The site on ATP synthase subunit delta poses a problem of mixed chemistry. On this mostly helical surface, leucines and valines lie among glutamates and lysines, so a binder has to cover nonpolar side chains without stranding their charged neighbours away from water.

Target sequence: MLRGAVARRYAQALYEIAQEKNALEAMEQELKGVAEAIEGTRELQKVLYHPQVLPGEKKNLLKALFTDKVSDETLNFLGLVVDKRRENYIAGIAAEFSVLANEARGKVAAEVTTAIEIDEKQKQELVKVASRMAGKEVEPTFGVDPSLIGGVVVRIGSKVIDGSIKTRLATIKSRLMSKTS

Starting design, a 66-residue minibinder: DDDDDIDFEEMYEEAKGYSPEQKRRAYIRLLVILFRMRRNDRSGRLSAERKRALRRVLAELAQGFQ

Predicted complex (target, then binder):
């Protein structure tokens, strides 16, 4: 998935349109659906990423697939991306758009990695801890890495929260008791 | 509106004579038809024989992308 400054710039442009149209959530779901359709369809990738397919042909394919599935604004945006030869960034643009949408909702991503698999109650408790540390609601993802020393690592946004986490996570482990031995 | 009557074997024979550009255009058009069929919940009605013929057409038309 291609990301970085190019994807962020395109995502920012679409985000501004979405804000103007009061359609942020709708356009986020549309763009996710487009990205998923492209990533899941080898035949679509063959056409879309091929240098000998003209931009007009790519746009016609996108129109045929997504008319009545996305707004005119999203479809026109996809056309612009193709015209600029940036169609390989569409999935990355969708990912960057979701980052902007989460920020607008006052959410932040939280990656929670544990040494052992944890149950739903433990996950909910870790989400509460992460939210308190972030000062805002978090969008959690959970992973298991048996090589972890200390048992739990929480990454919030681009920052890793390790130093203050040891004390608080030790308290949470103590309360949970049976699942970490 | 006539997607159920598509003769993929006839399409395959015609495609052999296509230029690379004609093959690319036909491939894109066929993809549009297939995605429309899936949207209208018709794609599951293709027999195993028709699916095989379809794959053969797609493979022939895909030569336009080489």
């Amino acid at each position: 998935m291609l990301r970085g400054a190019v994807a962020r710039r395109y995502a920012q442009a679409l985000y501004e349109i979405a804000q103007e149209k009061n359609a942020l959530e709708a356009m986020e779901q549309e763009l996710k659906g487009v990205a998923e359709a492209i990533e899941g369809t080898r035949e679509l990738q063959k056409v879309l990423y091929h240098p000998q397919v003209l931009p007009g042909e790519k746009k016609n394919l996108l129109k045929a697939l997504f008319t009545d599935k996305v707004s005119d604004e999203t479809l026109n945006f996809l056309g612009l991306v193709v015209d600029k030869r940036r169609e390989n960034y569409i999935a990355g643009i969708a990912a960057e758009f979701s980052v902007l949408a989460n920020e607008a909702r006052g959410k932040v991503a939280a990656e929670v990695t544990t040494a052992i698999e944890i149950d739903e109650k433990q996950k909910q408790e870790l989400v509460k801890v992460a939210s308190r540390m972030a000062g805002k609601e978090v969008e959690p993802t959970f992973g298991v890495d048996p090589s972890l020393i200390g048992g739990v690592v929480v990454r919030i946004g681009s920052k890793v929260i390790d130093g203050s986490i040891k004390t608080r996570l030790a308290t949470i482990k103590s309360r949970l008791m049976s699942k970490t031995s | 509106d006539d997607d159920d009557d598509i003769d993929f074997e006839e399409m395959y024979e015609e495609a052999k004579g296509y230029s690379p550009e004609q093959k690319r255009r036909a491939y894109i058009r066929l993809l549009v038809i297939l995605f429309r069929m899936r949207r209208n919940d018709r794609s599951g009605r293709l027999s195993a024989e028709r699916k095989r013929a379809l794959r053969r057409v797609l493979a022939e038309l895909a030569q336009g992308f080489q």

All structures and outcomes described here come from computational prediction of the binding interface, and none is measured.

At the start, the binder meets the target mainly through helix 2. Its Arg25 forms a salt bridge with target Glu57, and its Tyr27, Ile28, Leu31, Val32, Phe35 and Arg39 lie along the site. Binder Phe65 reaches in from helix 3. Each round applies its mutations to the working design, the best one so far, and is judged against it.

Round 1 is Phe35His + Phe65Asn. Under this variant, interaction with the target is predicted to be strongly disfavoured. Binder Phe35 rests on target Thr41 and Leu65, while binder Phe65 covers target Val47 and His50 and makes a backbone hydrogen bond to the latter. The variant has no reliable bound position, so its contacts are unknown. Smaller, more polar side chains plausibly cover these patches poorly.

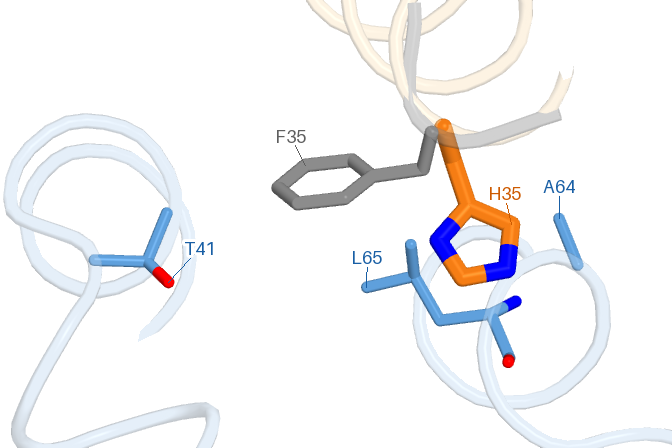
Phe35His laid onto the working design's pose, with the old side chain gray, the new one orange, and target Thr41, Ala64 and Leu65 blue. The close-ups each come from a single predicted structure, whose polar contacts are dashed; the text follows the consensus of the predictions, so the two can differ.

In round 2, Leu31Phe + Arg39Met sharply lowers predicted binding. Binder Leu31 sits against target Glu43, and binder Arg39 against target Lys69. A rigid ring may crowd the middle of helix 2, but the variant cannot be placed with confidence, and either mutation could be responsible.

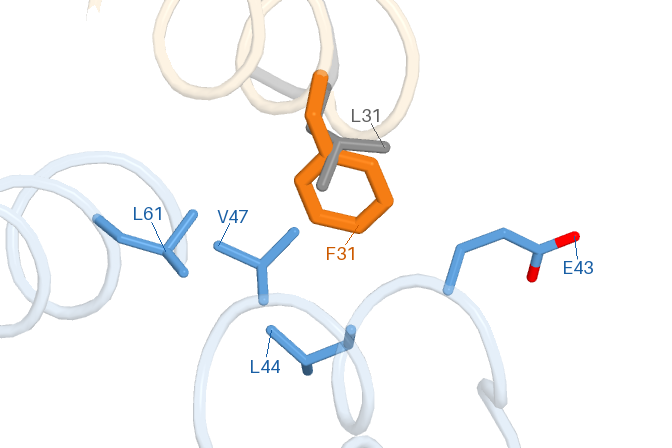
Leu31Phe beside target Glu43, Leu44, Val47 and Leu61.

If the binder is given Leu31Phe + Ala62Ile, as in round 3, it is expected to bind far worse. Binder Ala62, on helix 3, only grazes target Lys46, and isoleucine adds branched bulk there. Again no dependable pose emerges. Leu31Phe is shared with the previous round, which casts suspicion on it without isolating it.

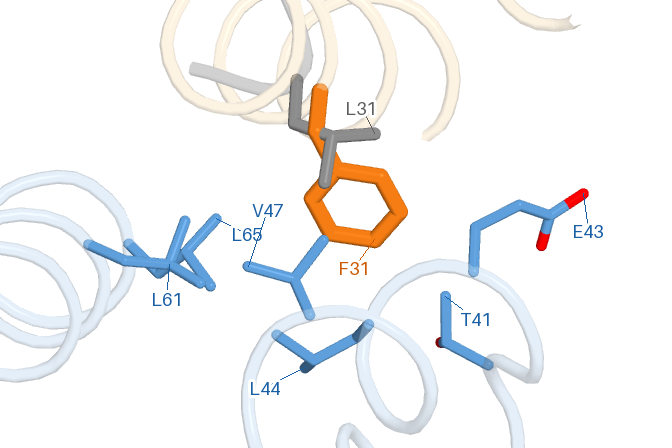
Leu31Phe among target Thr41, Glu43, Leu44, Val47, Leu61 and Leu65.

Under round 4's Tyr27Ile + Val32Ser, the modelled interaction is heavily disfavoured. Binder Tyr27 spreads over target Glu43, Lys46 and Val47, and binder Val32 meets target Ala64. The new contacts are uncertain, but isoleucine lacks the ring's broad face, and serine puts a hydroxyl where there was a nonpolar contact.

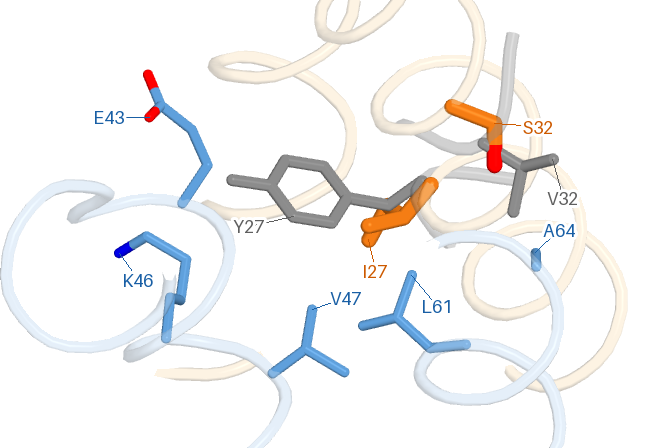
Tyr27Ile + Val32Ser laid onto the working design's pose, near target Glu43, Lys46, Val47, Leu61 and Ala64.

In round 5, Tyr27Asn + Arg39Trp greatly reduces computed binding. Asparagine is probably too short and polar to replace tyrosine over target Val47, while tryptophan swaps a flexible chain for a large ring beside target Lys69. With no trustworthy pose, neither explanation can be checked.

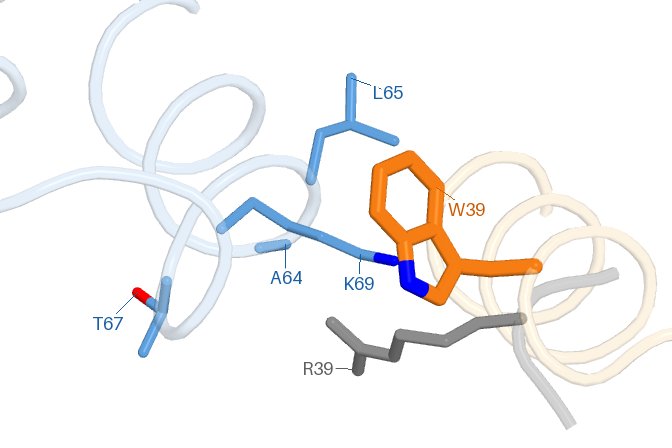
Arg39Trp laid onto the working design's pose, near target Ala64, Leu65, Thr67 and Lys69.

Given Arg25Asn + Phe65Ser in round 6, the binder is predicted to hold the target much less well. Neutral asparagine cannot keep the salt bridge to target Glu57, and serine offers little to cover target Val47 and His50. Giving up a charge pair and a ring together may be why the variant finds no clear placement.

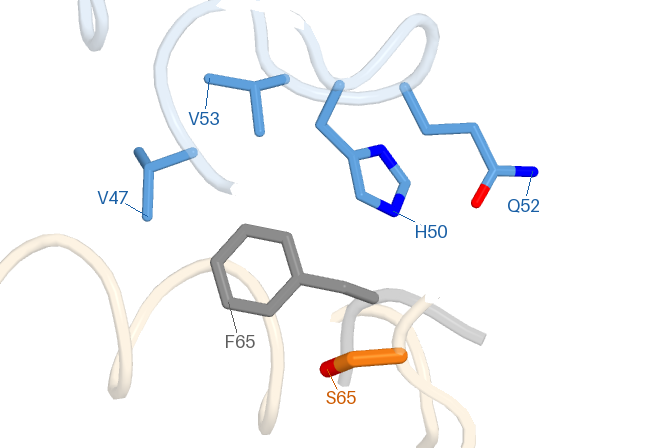
Phe65Ser with target Val47, His50, Gln52 and Val53.

Round 7 brings Arg39Glu + Phe65Tyr, under which the predicted interaction is strongly disfavoured. In principle glutamate could pair with target Lys69, and tyrosine retains a ring for target Val47 and His50. Yet no convincing complex forms in the prediction, and the old contacts do not explain the loss.

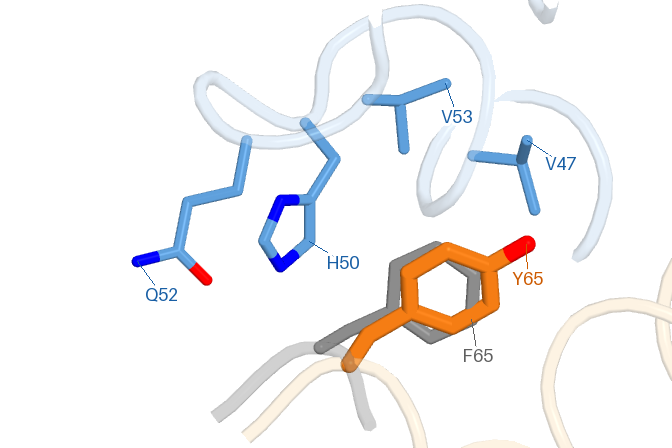
Phe65Tyr with target Val47, His50, Gln52 and Val53.

In round 8, Arg24Tyr + Arg39Ile lowers modelled binding steeply. Binder Arg24 merely brushes target Gln52, and binder Arg39 lies against target Lys69. Both mutations replace a positive charge on helix 2 with a more hydrophobic group, but the variant's pose is unresolved and the cause unclear.

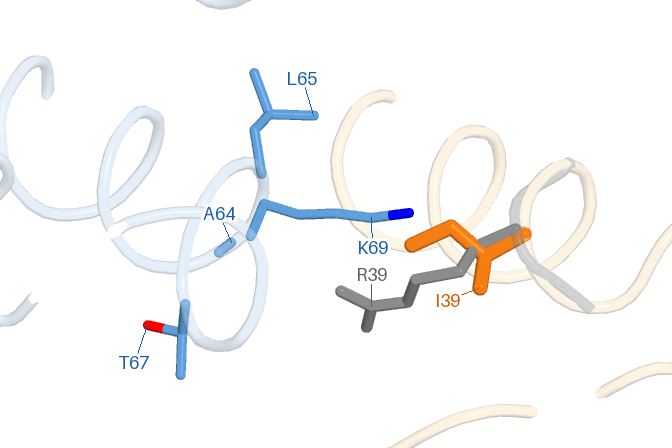
Arg39Ile laid onto the working design's pose, near target Ala64, Leu65, Thr67 and Lys69.

If the binder takes Tyr27Phe + Arg39Phe, in round 9, it is expected to bind much worse. The ring over target Glu43, Lys46 and Val47 loses only its hydroxyl, while a new ring replaces the arginine beside target Lys69. The hydroxyl, the arginine or both may matter; there is no reliable structure to decide.

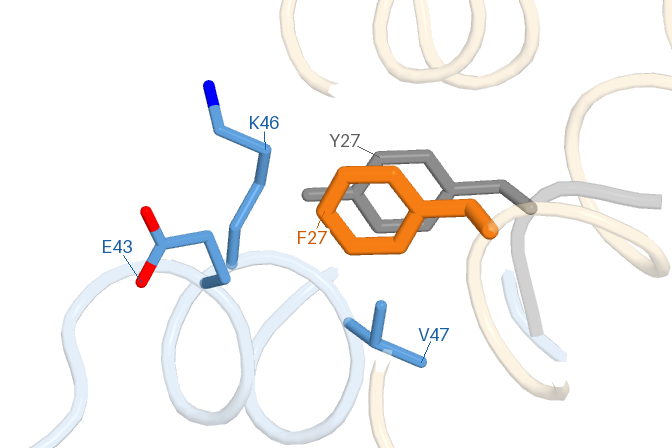
Tyr27Phe against target Glu43, Lys46 and Val47.

Under Ile28Val + Leu31Tyr, in round 10, interaction is computed to be far less favourable. Binder Ile28 touches target Val47, Glu57 and Leu61, and valine shortens its reach. The variant's placement is uncertain, but tyrosine beside target Glu43 echoes rounds 2 and 3, suggesting that binder position 31 has little room for a ring.

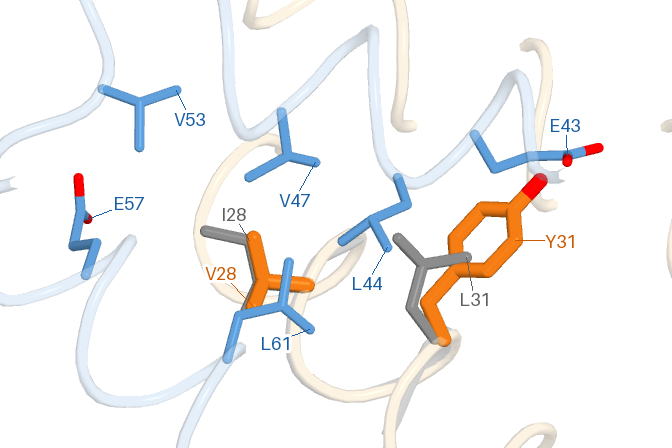
Ile28Val + Leu31Tyr laid onto the working design's pose, near target Glu43, Leu44, Val47, Val53, Glu57 and Leu61.

In round 11, Tyr27Phe + Phe65Leu cuts predicted binding severely. Both changes are chemically mild, removing a hydroxyl near target Glu43 and shrinking the hydrophobic group on target Val47 and His50. Even so, no well-defined pose survives, which hints that the starting interface has little margin.

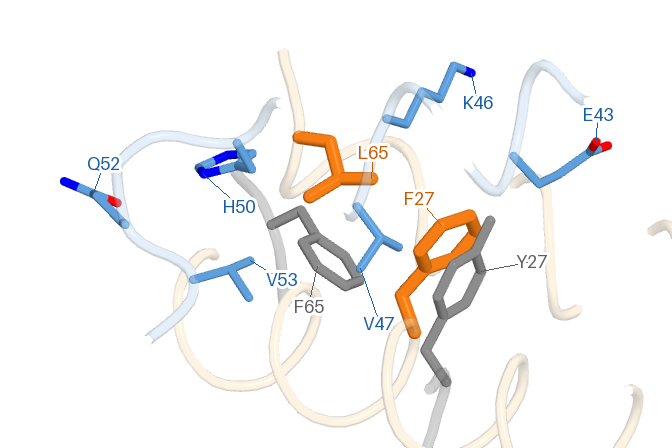
Tyr27Phe + Phe65Leu with target Glu43, Lys46, Val47, His50, Gln52 and Val53.

Given Leu58Phe + Gln66Asp in round 12, the binder is predicted to bind the target far better. On helix 3, binder Leu58 has no consistent target contact, whereas Phe58 reaches target Glu43, plausibly lying along the nonpolar stem of that side chain. Binder residue 66, at the chain's end, makes no lasting contact before or after.

The pose also shifts, and helix 2 gains contacts. Binder Tyr27 now hydrogen bonds to the backbone of target Glu43, binder Leu31 meets target Leu44, and binder Phe35 reaches target Ala37. The new ring may settle the binder into a closer fit, although an effect of the aspartate's charge cannot be excluded. Both mutations enter the working design.

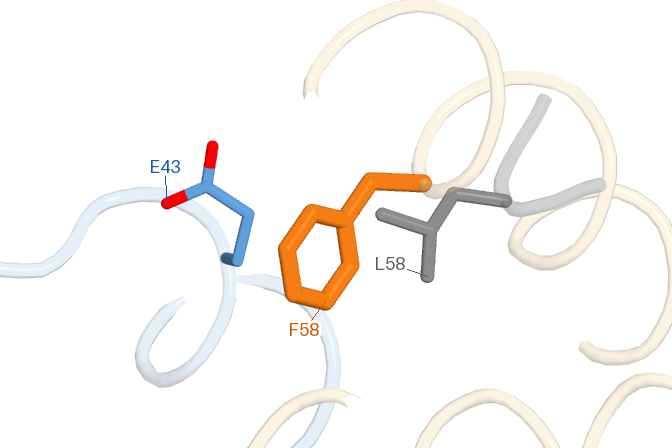
Leu58Phe beside target Glu43.

Under round 13's Gly17Arg + Ile28Met, the modelled interaction is favoured. In the shifted pose, binder Ile28 rests on target Leu61; Met28 instead lies against target Val47 and Glu57. Its longer, unbranched chain may adapt better to this boundary between nonpolar and charged residues. Binder position 17 has no stable target contact in either form, but replacing glycine could steady helix 1, so the credit cannot be assigned. Both mutations are carried forward.

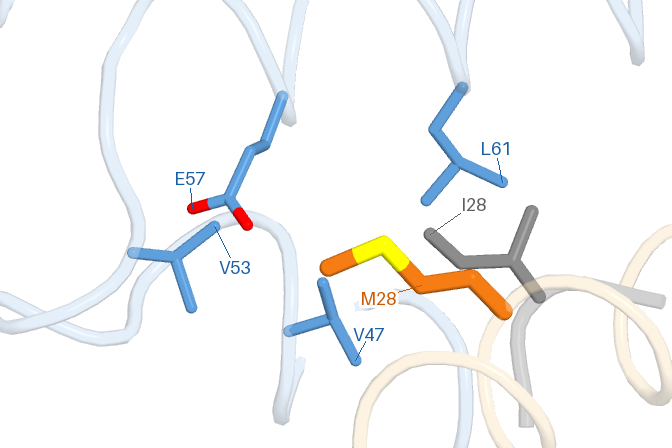
Ile28Met among target Val47, Val53, Glu57 and Leu61.

In round 14, Phe35Ile + Arg39Trp lowers predicted binding by a wide margin. Binder Phe35 now spans target Ala37, Thr41, Leu44, Leu65 and Phe66, and isoleucine lets go of Ala37 and Phe66. Binder Arg39 only skims target Asp68 and Lys69, whereas tryptophan leans on target Phe66 and Lys69.

Nearby, binder Val32 gains contact with target Ala64, and binder Arg36 hydrogen bonds to that residue's backbone. On helix 3, however, Ala62 leaves target Lys46 and Phe65 loses its backbone hydrogen bond to target His50. Gains at one end of the site seem to come at the expense of the other, and the working design stays as it is.

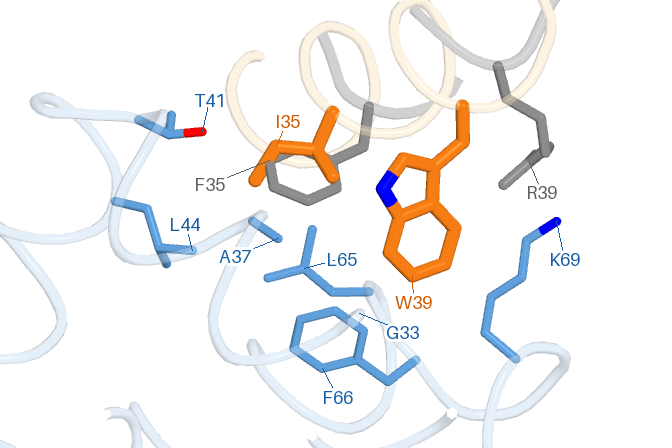
Phe35Ile + Arg39Trp with target Gly33, Ala37, Thr41, Leu44, Leu65, Phe66 and Lys69.

If the binder is given Phe35Ile + Phe65Leu, in round 15, it is expected to bind worse. Binder Ile35 again misses target Ala37 and Phe66. Binder Leu65 keeps target Val47 and His50 and adds Lys46, but gives up Val53 and the backbone hydrogen bond. Binder Arg24 gains a salt bridge to target Glu57, and binder Arg38 and Arg39 hydrogen bond to the backbone of target Gly40 and Leu65, respectively. These additions do not make up the difference, perhaps because exposed polar contacts compete with water.

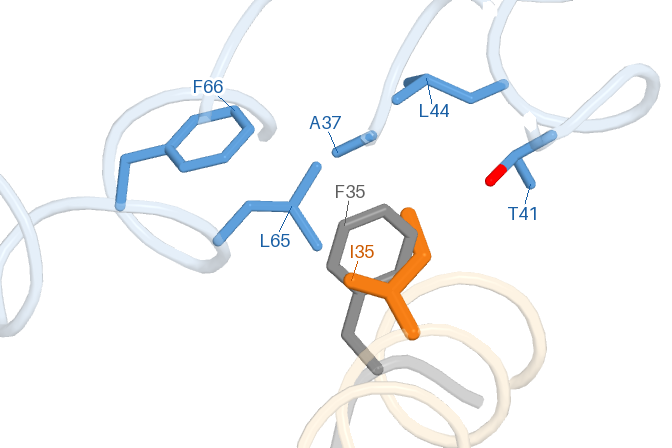
Phe35Ile among target Ala37, Thr41, Leu44, Leu65 and Phe66.

Under Lys51Arg + Phe65Leu, in round 16, the predicted interaction is essentially unaffected. Binder position 51, on helix 3, has no regular target contact with either side chain. Binder Leu65 no longer lies against target His50 and Val53, but keeps Val47 and the backbone hydrogen bond to His50, while binder Arg24 again pairs with target Glu57. Leucine thus appears tolerable in this design, which points to Phe35Ile as the likelier cost in round 15. Neither mutation is kept.

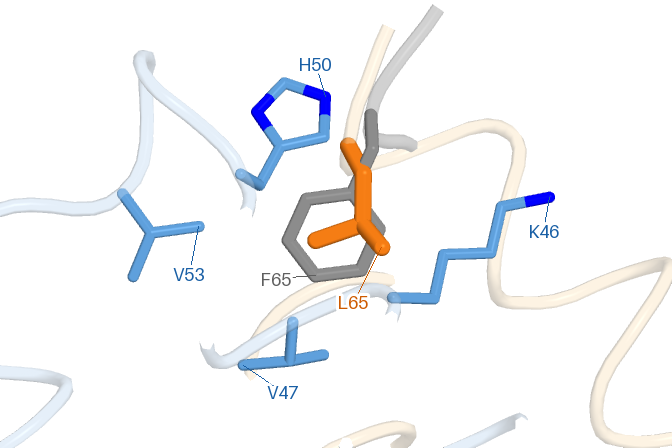
Phe65Leu with target Lys46, Val47, His50 and Val53.

In round 18's neighbourhood of the site, helix 2 is again the one mutated: this is round 17, Met28Trp + Leu34Tyr, and it sharply lowers computed binding. Binder Trp28 keeps target Glu57 but trades Val47 for Val53 and Leu61. Binder Tyr34 settles on target Thr41, which Leu34 only grazes, and binder Arg39 gains contact with target Lys69. The contacts alone do not explain so large a loss, though the bulky rings may fit with strain.

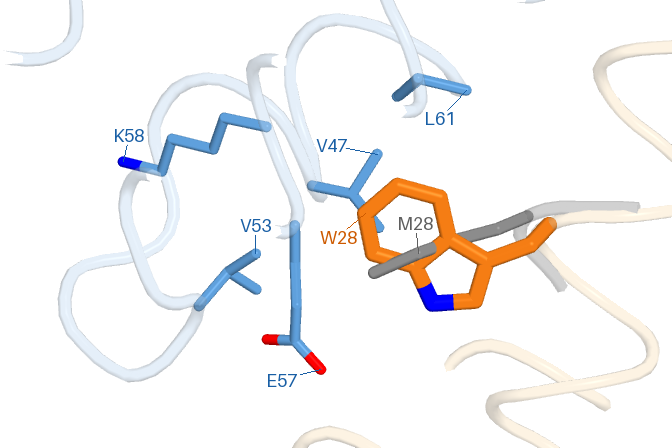
Met28Trp among target Val47, Val53, Glu57, Lys58 and Leu61.

Given Arg39Trp + Phe65Leu in round 18, the binder is predicted to bind less well. Binder Trp39 rests on target Lys69, which arginine hardly reaches. Binder Leu65 loses target Val53 but retains Val47, His50 and the backbone hydrogen bond. Binder Arg24 pairs with target Glu57, and binder Asp66 hydrogen bonds to target His50. Since Phe65Leu is tolerated in round 16, tryptophan is the more probable liability, perhaps because its ring stays poorly buried at this charged edge.

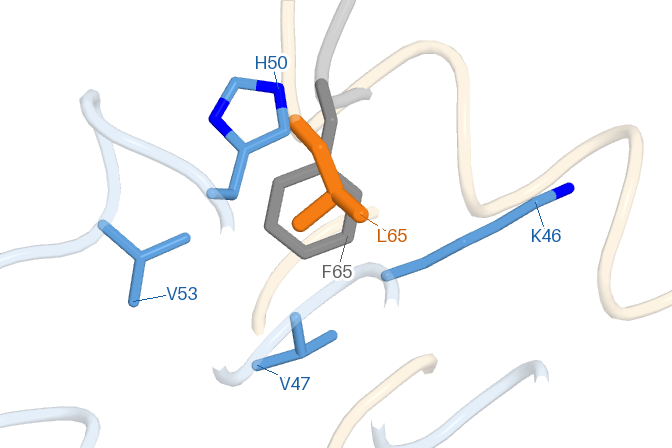
Phe65Leu near target Lys46, Val47, His50 and Val53.

The best design overall is the one from round 13, carrying Gly17Arg + Ile28Met + Leu58Phe + Gln66Asp. Its interface is modelled with confidence, and it is predicted to bind far better than the start.

Final sequence: DDDDDIDFEEMYEEAKRYSPEQKRRAYMRLLVILFRMRRNDRSGRLSAERKRALRRVFAELAQGFD

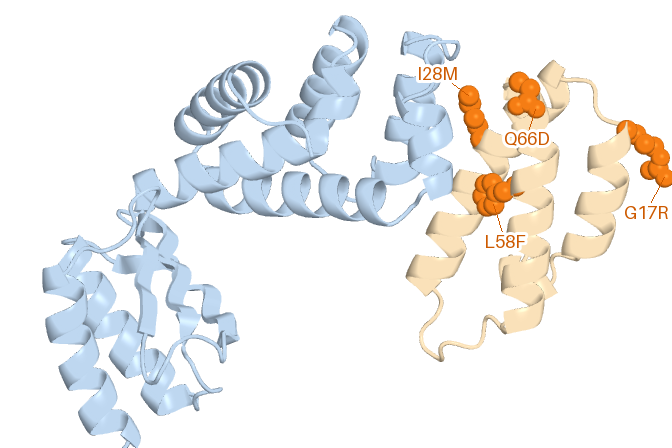
The whole final complex, with the target pale blue, the binder pale orange and the side chains that differ from the start as orange spheres.

For this target, the predictions favour a hydrophobic face on binder helix 2 with closely matched side-chain sizes. Binder Phe35 supplies a broad ring across target Ala37, Thr41, Leu44, Leu65 and Phe66. Aliphatic Leu31 and Val32 fill the middle of that face, and flexible Met28 lies between target Val47 and Glu57. Hydrogen bonds run from binder Tyr27 to the backbone of target Glu43, and from binder Arg38 to target Thr41. On helix 3, the favoured arrangement has Phe58 on target Glu43, small Ala62 on target Lys46, and phenylalanine or leucine at position 65, covering target Val47 and making a backbone hydrogen bond to target His50.

Because the mutations come in pairs, the warnings are inferences. On the binder, the predictions argue against rings at position 31, tryptophan at 28, smaller residues at 35, polar residues at 65, and replacing Tyr27 or Arg39. They favour keeping the nonpolar centre of the site well covered over adding contacts around its rim.